Student: The target is a DUF2267 domain-containing protein from Hyphomicrobiales: MVEELVGRIQNKVGIDEETASRAVAIILHFLKSEAPPELIDRIVASIPGAGELMAEGEAPPKPGGLMGSITGMLGGLLDGGMGGIMAAFTMLSEAGLDMDQVQKVTREVIQFSREQAGDTLVDEVLGSIPGLARFAG

The starting design is a 90-residue minibinder: NSDEERDRRLRRFIEKLFRAIFKLLKALPSGDEEVEELRERLQDLRRGFRQAPPDEYEDYYFELLKFFHDVIRLKRRRKRRAEERARRRR

Predicted complex (target, then binder):
């Protein structure tokens, strides 16, 4: 099931499977860090393989990598609320995605979540994160 | 009320973004024209935000997210160039 989402992203965004899988994992982690986690748990439960993908995408930062450098500079700003979105943008940039690609991937994740978990649940998630509905709704 | 709570959350997020972008730009060299233009843009946005009514907060939030992403990509580009120079041997 999650493989179908990854395949759609490959086709519509024009990125390879590894990059698409990593982007999905980053976005799902972002959603769980910023939305009520029970809502994200329900969406992830509706997509077989999504939980496993999230676990695989939790790679430790490379020493001297972009994410490691940014984490050191920003310090505690990455903790709590806004920190999740800043971390997500940093990791997506490290994966090579530009802003247009980030927006397209996010839109595909949201659309697929609507198909699997229903519009009501997804609308609650979109409403809980400032700017998300405008960015990817 | 819930509108005031939403506005307060947005304001906190916007302030975090300003601080994050400032820290990222501060780590870049003085005298670089591209960096100085970005620093000036950040100052202009902060001045505008201080005068902004709450119904403009979402516009600032989205603009600052795009700005943050642009700065991250700039840092990535410069890091790659520095690594390439360090690897050159003849």
């Amino acid at each position: 099931m999650v493989e179908e989402l990854v395949g759609r992203i490959q086709n519509k965004v024009g990125i390879d499977e590894e990059t698409a899988s990593r982007a999905v994992a980053i976005i799902l982690h972002f959603l769980k860090s910023e939305a009520p986690p029970e809502l994200i748990d329900r969406i992830v439960a509706s997509i077989p393989g999504a939980g496993e993908l999230m676990a695989e995408g939790e790679a430790p930062p490379k020493p001297g990598g972009l994410m490691g450098s940014i984490t050191g500079m920003l310090g505690g700003l990455l903790d709590g609320g806004m920190g999740g979105i800043m971390a997500a943008f940093t990791m997506l940039s490290e994966a090579g995605l530009d802003m247009d690609q980030v927006q397209k991937v996010t839109r595909e994740v949201i659309q697929f979540s609507r198909e699997q978990a229903g519009d009501t649940l997804v609308d609650e998630v979109l409403g809980s994160i400032p700017g998300l509905a405008r960015f990817a709704g | 009320n819930s509108d005031e709570e939403r506005d307060r959350r947005l304001r906190r997020f916007i302030e975090k973004l300003f601080r994050a972008i400032f820290k990222l730009l501060k780590a870049l060299p003085s005298g670089d024209e591209e960096v100085e233009e970005l620093r000036e843009r950040l100052q202009d946005l902060r001045r505008g935000f201080r005068q902004a009514p709450p119904d403009e907060y979402e516009d600032y939030y989205f603009e600052l997210l795009k700005f943050f992403h642009d700065v991250i990509r700039l840092k990535r580009r410069r890091k790659r160039r520095a690594e390439e120079r360090a690897r050159r041997r003849r």

How does it sit on the target?

Tutor: Every structure and binding outcome here is a computer prediction, not a measurement. The binder uses helices 1 and 3. Helix 1 runs past the target's P130, M82, L77, L74 and M73. Helix 3 covers the target's hydrophobic I85, M86 and F89 and reaches its L97 loop, while binder D59 forms a salt bridge with target R134. This design is our first reference, and any variant that improves on the reference replaces it.

Student: Does changing the binder's I to L at position 14 and H to E at position 69 help or hurt?

Tutor: It is predicted to hurt, and the variant has no reliable placement. I14, in helix 1, has no stable target contact, whereas H69, in helix 3, touches target S93 and M99 and hydrogen-bonds to the M99 backbone. A negative charge near target D98 may be unwelcome, though the changes aren't separated.

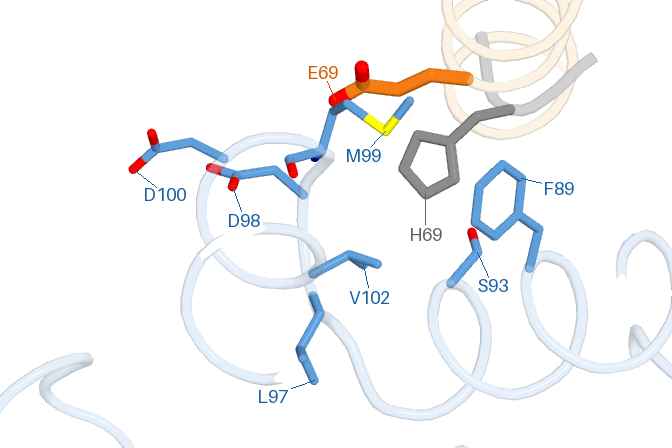
H to E at position 69, overlaid on the earlier pose near target S93, D98 and M99, with the old side chain gray, the new orange and target residues blue. Here and below, any dashes link polar atoms that lie close in one sampled model; only those that persist from model to model count as bonds in the text.

Student: Does H to Y at position 69 give better affinity than the reference has?

Tutor: Yes, better predicted affinity. Tyrosine keeps the contacts with target S93 and M99, adds F89, D98 and V102, and hydrogen-bonds to the S93 and L97 backbones in place of M99's. Its larger ring and hydroxyl seem to suit a site that is partly greasy and partly polar. This becomes the reference.

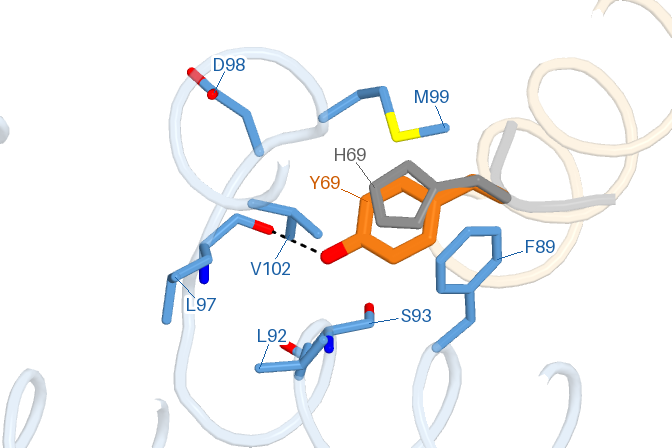
H to Y at position 69, with target F89, S93, L97, M99 and V102.

Student: With L to R at position 65 and Y to F at position 69, is the binder stronger or weaker?

Tutor: Much weaker in the prediction, with no convincing bound arrangement. Binder L65, in helix 3, lies against target I85 and F89, probably a poor place for a charge. Phenylalanine also lacks Y69's hydroxyl, so either change could contribute.

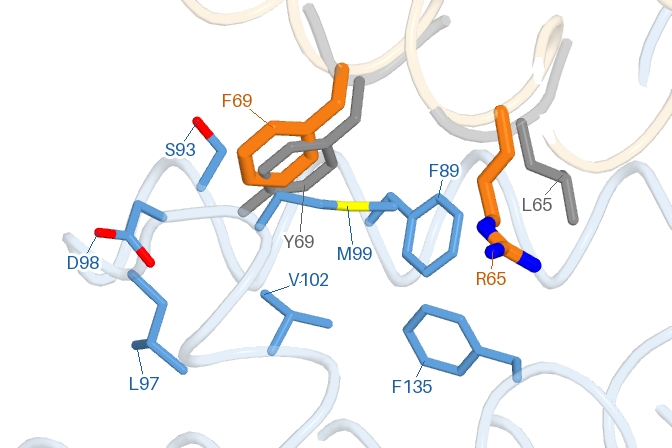
Y to F at position 69 and L to R at position 65, with target F89, S93 and L97.

Student: What about A to S at position 20, L to R at position 24 and Y to T at position 69?

Tutor: They hurt predicted binding badly, leaving the placement uncertain. In the reference's helix 1, A20 touches target L74, and L24 touches target M73 and L74. Both become polar beside greasy partners, and threonine is probably too short to replace tyrosine's ring.

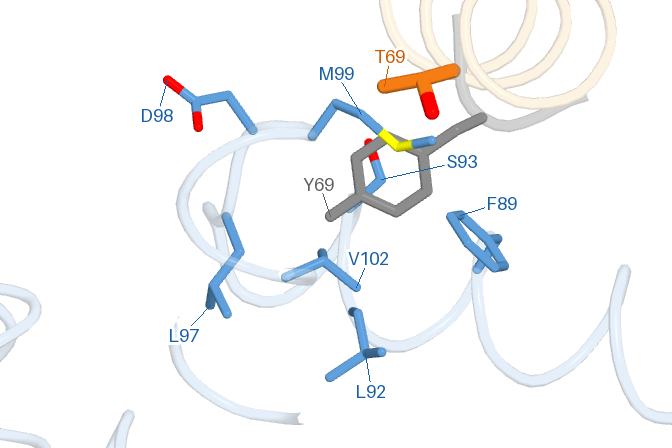
Y to T at position 69, with target F89, S93, L97 and M99.

Student: Does R to Y at position 9 improve affinity?

Tutor: No, predicted affinity is poorer. Both side chains touch target P130 from helix 1, but the reference's arginine also hydrogen-bonds to the target's S128 backbone. That bond disappears, as does binder K23's contact with target L77, which may explain the decline in this setting.

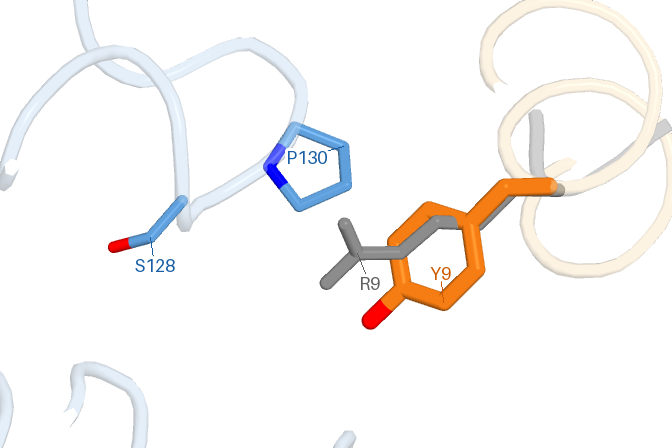
R to Y at position 9, with target S128 and P130.

Student: Is a variant with L to Y at position 65 and R to N at position 73 stronger or weaker?

Tutor: Far weaker, by prediction, and it finds no dependable fit. Tyrosine may crowd target I85 and F89. In helix 3, the shorter, neutral asparagine may also lose R73's hydrogen bond to the target's L97 backbone and its contact with acidic D98.

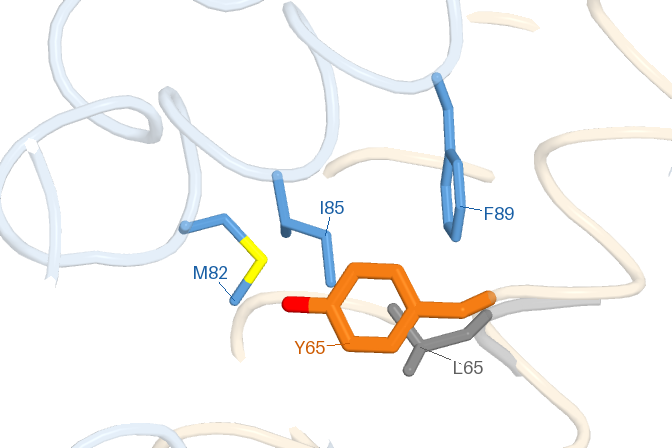
L to Y at position 65, with target M82, I85 and F89.

Student: Does F to W at position 62 help or hurt?

Tutor: It hurts in the model. F62, in helix 3, rests against target R134 and F135. Tryptophan keeps F135, reaches target G131 and L132 and hydrogen-bonds to the G131 backbone, but leaves R134. Binder R9 and Y61 also lose hydrogen bonds to the target backbone, so the bigger ring may disturb its surroundings.

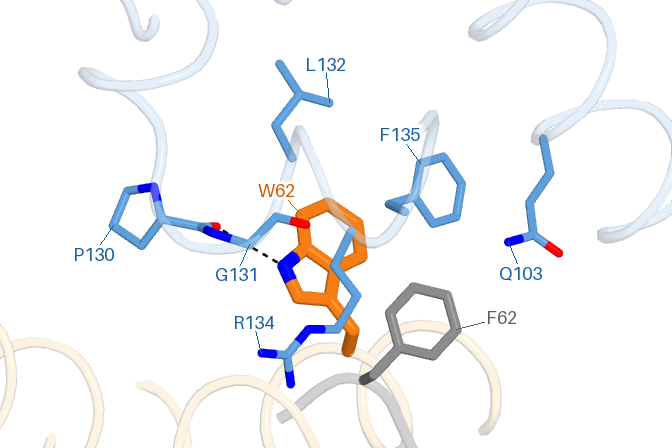
F to W at position 62, with target G131, L132, R134 and F135.

Student: Do L to F at position 65 and K to W at position 66 give better affinity?

Tutor: No, expected affinity is much poorer, and the binding geometry is unresolved. In the reference, L65 meets target I85 and F89, and its neighbor K66 meets target M99. Adjacent bulky rings may not fit there.

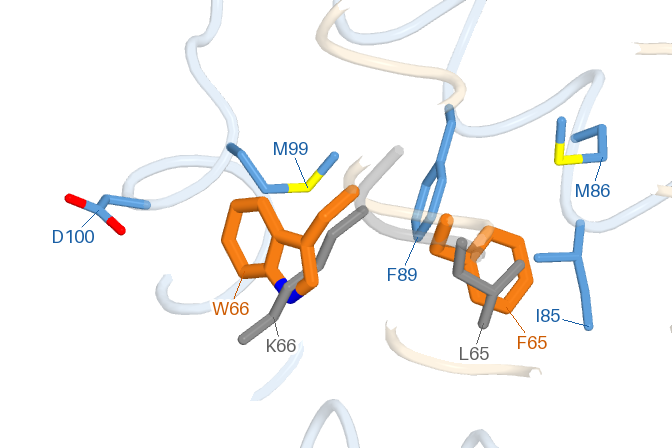
L to F at position 65 and K to W at position 66, with target I85, F89 and M99.

Student: Stronger or weaker with A to M at position 20, L to V at position 24 and L to F at position 65?

Tutor: Predicted to be far weaker, again without a trustworthy placement. All three stay hydrophobic, which points to shape, either beside target M73 and L74 or beside I85 and F89. Replacing L65 recurs in these large losses, but always alongside other changes.

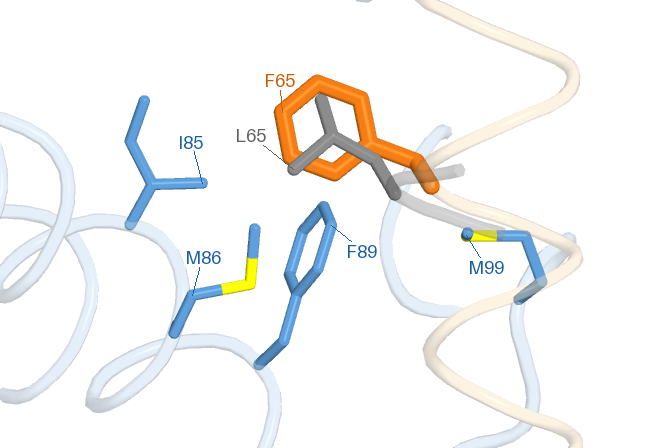
L to F at position 65, with target I85, M86 and F89.

Student: Do A to L at position 20 and F to L at position 62 help or hurt?

Tutor: They help, the prediction says. L20 keeps alanine's contact with target L74 and extends to M86, plausibly filling hydrophobic space. L62 keeps target R134 and trades F135 for G131. Binder Y69 and I72 gain contacts, although binder R9 loses its bond to target S128. The pair shares the credit and enters the reference.

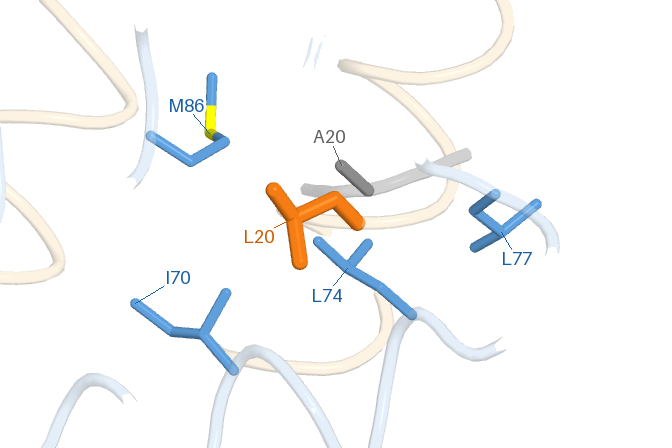
A to L at position 20, with target L74 and M86.

Student: Does affinity improve with L to K at position 10 and E to R at position 58?

Tutor: No, modelled affinity drops sharply, and no clear docking emerges. Binder L10, in helix 1, only grazes target P130. E58, in helix 3, hydrogen-bonds to the target's G131 backbone and forms a salt bridge with R134. Reversing its charge could turn attraction into repulsion, though the lysine may matter too.

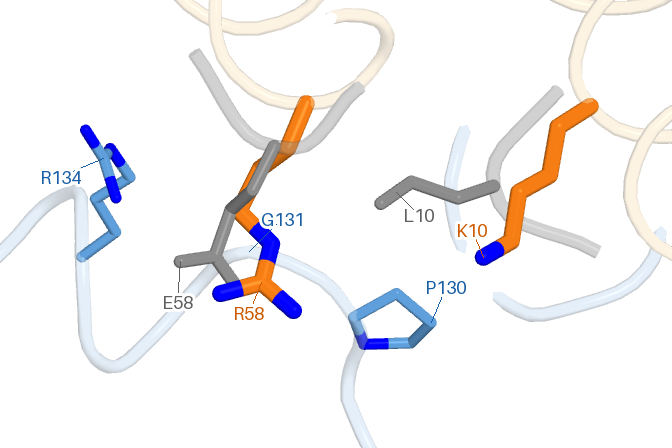
E to R at position 58 and L to K at position 10, with target P130, G131 and R134.

Student: Is the variant with K to I at position 23 stronger or weaker?

Tutor: Weaker, as computed. K23, in helix 1, only brushes target M73 and L77, while isoleucine settles against L74. Nearby, binder L20 swaps target M86 for L78, and contacts around target G131 shift. These exchanges don't clearly explain the loss.

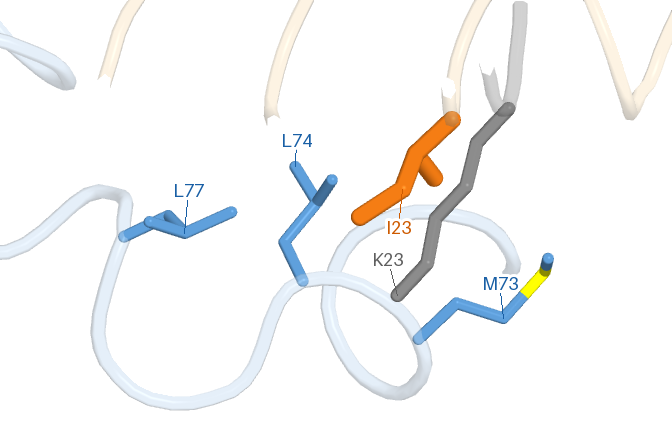
K to I at position 23, with target M73, L74 and L77.

Student: What do R to Y at position 9, L to F at position 10 and F to N at position 13 do together?

Tutor: They are predicted to help. Y9 keeps the contact with target P130, and F10 meets it more fully than leucine does. Aromatic rings often stack well against proline. N13, also in helix 1, keeps target M82 but gives up G80, and binder L62 gains target F135. All three enter the reference.

Student: Yet Y9 alone lowers predicted binding.

Tutor: In an earlier background, where R9 bonds to target S128. Here that bond is already gone, so tyrosine may cost less, or its companions may outweigh it.

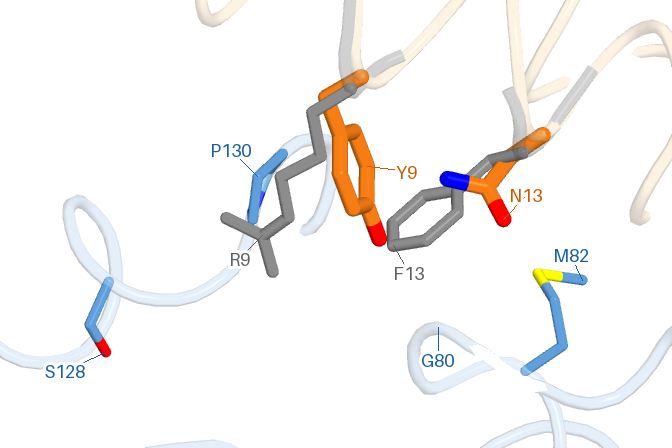
F to N at position 13 and R to Y at position 9, with target G80, M82 and P130.

Student: Does L to I at position 62 give better affinity?

Tutor: No, about equal predicted affinity. Both touch target G131, R134 and F135, so the site seems indifferent to where the side chain branches. The reference keeps leucine.

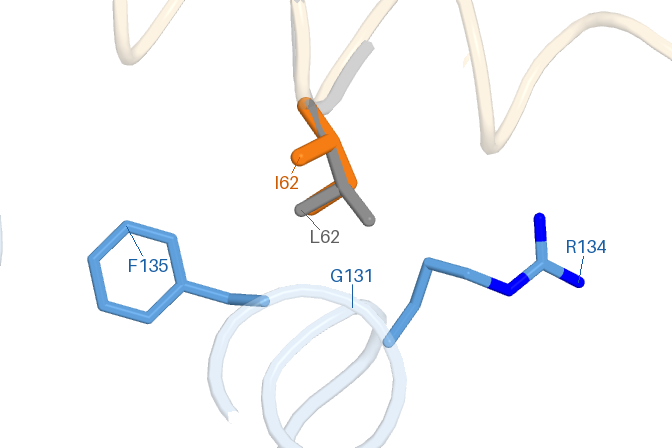
L to I at position 62, with target G131, R134 and F135.

Student: Stronger or weaker with D to E at position 59 and R to K at position 76?

Tutor: Neither, it is predicted to be on par. These helix 3 changes preserve charge. E59 keeps the salt bridge with target R134, and K76 touches target S93 and E94 as arginine does. The reference stays.

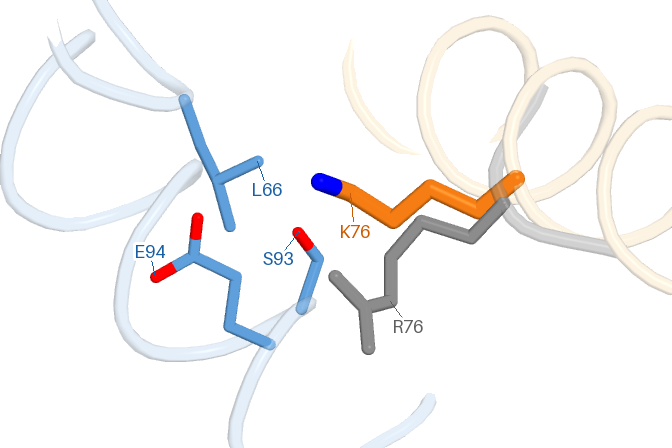
R to K at position 76, with target S93 and E94.

Student: Do F to D at position 10 and K to E at position 16 help or hurt?

Tutor: They hurt greatly in the prediction. D10 loses the ring's contact with target P130. E16, in helix 1, touches target L77 instead of hydrogen-bonding to the D79 backbone, and that aspartate may repel it. Binder N13 also loses target M82. The blame can't be divided.

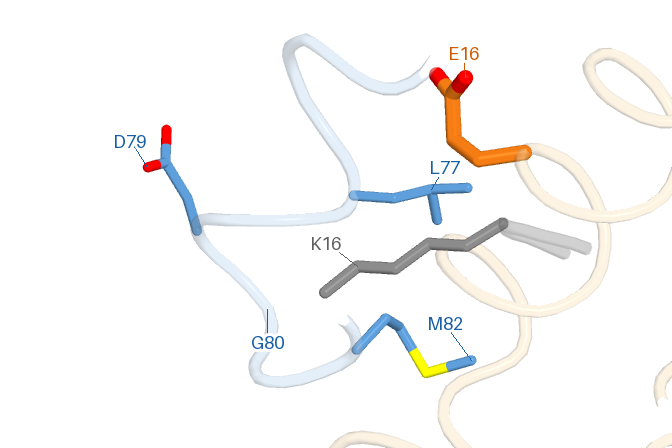
K to E at position 16, with target L77 and D79.

Student: Is affinity better with L to A at position 62, I to V at position 72 and R to E at position 73?

Tutor: No, it is predicted to be poorer. A62 keeps only target R134. V72, in helix 3, keeps target F89 but trades L66 and S93 for T90. E73 makes only faint contact around target D98, whose charge it now shares. Reduced hydrophobic coverage and repulsion could both contribute.

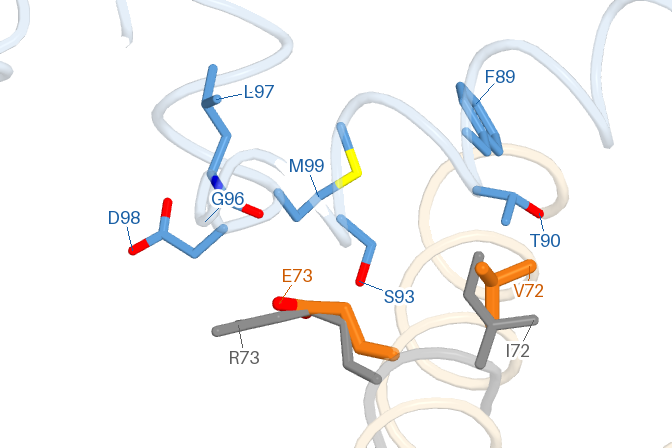
I to V at position 72 and R to E at position 73, with target F89, T90, S93 and D98.

Student: Is the variant with I to L at position 72 stronger or weaker?

Tutor: Neither, the modelled binding is about level. Leucine keeps target F89 and reaches I70 in place of L66 and S93, apparently an even exchange. The reference keeps isoleucine.

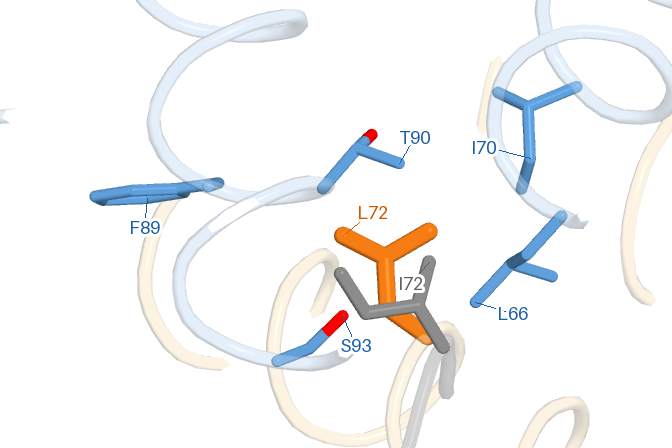
I to L at position 72, with target L66, I70, F89 and S93.

Student: Which design is best overall?

Tutor: The one carrying Y9, F10, N13, L20, L62 and Y69. It is predicted to bind far better than the start, with a confidently modelled interface: NSDEERDRYFRRNIEKLFRLIFKLLKALPSGDEEVEELRERLQDLRRGFRQAPPDEYEDYYLELLKFFYDVIRLKRRRKRRAEERARRRR

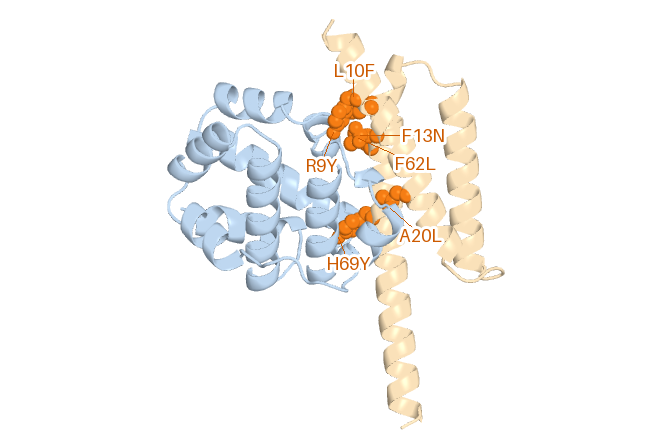
The final complex, with the target pale blue, the binder pale orange and side chains that differ from the start as orange spheres.

Student: So what does this target want from a binder?

Tutor: The predictions favor a well-fitted hydrophobic center. Binder L65, F68 and I72 cover the target's F89 and its neighbors, while binder L17, L20 and L24 meet target M82, L74 and M73, respectively. The clearest single gain is tyrosine at binder position 69, which combines ring contacts with hydrogen bonds to the target's S93 and L97 backbones. Leucine or isoleucine suits positions 62 and 72. Rings at positions 9 and 10 against target P130 are favored as a set with N13.

At the edges, the predictions favor keeping acidic residues at binder positions 58 and 59 for target R134, and basic ones at 16, 73 and 76 near target D79, D98 and E94. They disfavor tryptophan at 62, isoleucine at 23 and, in the starting helix 1, tyrosine at 9 alone. On evidence from combined changes only, they also argue against rings or charge at 65, charge at 10, polar residues at 20 and 24, and charge reversals at 16, 58 and 73.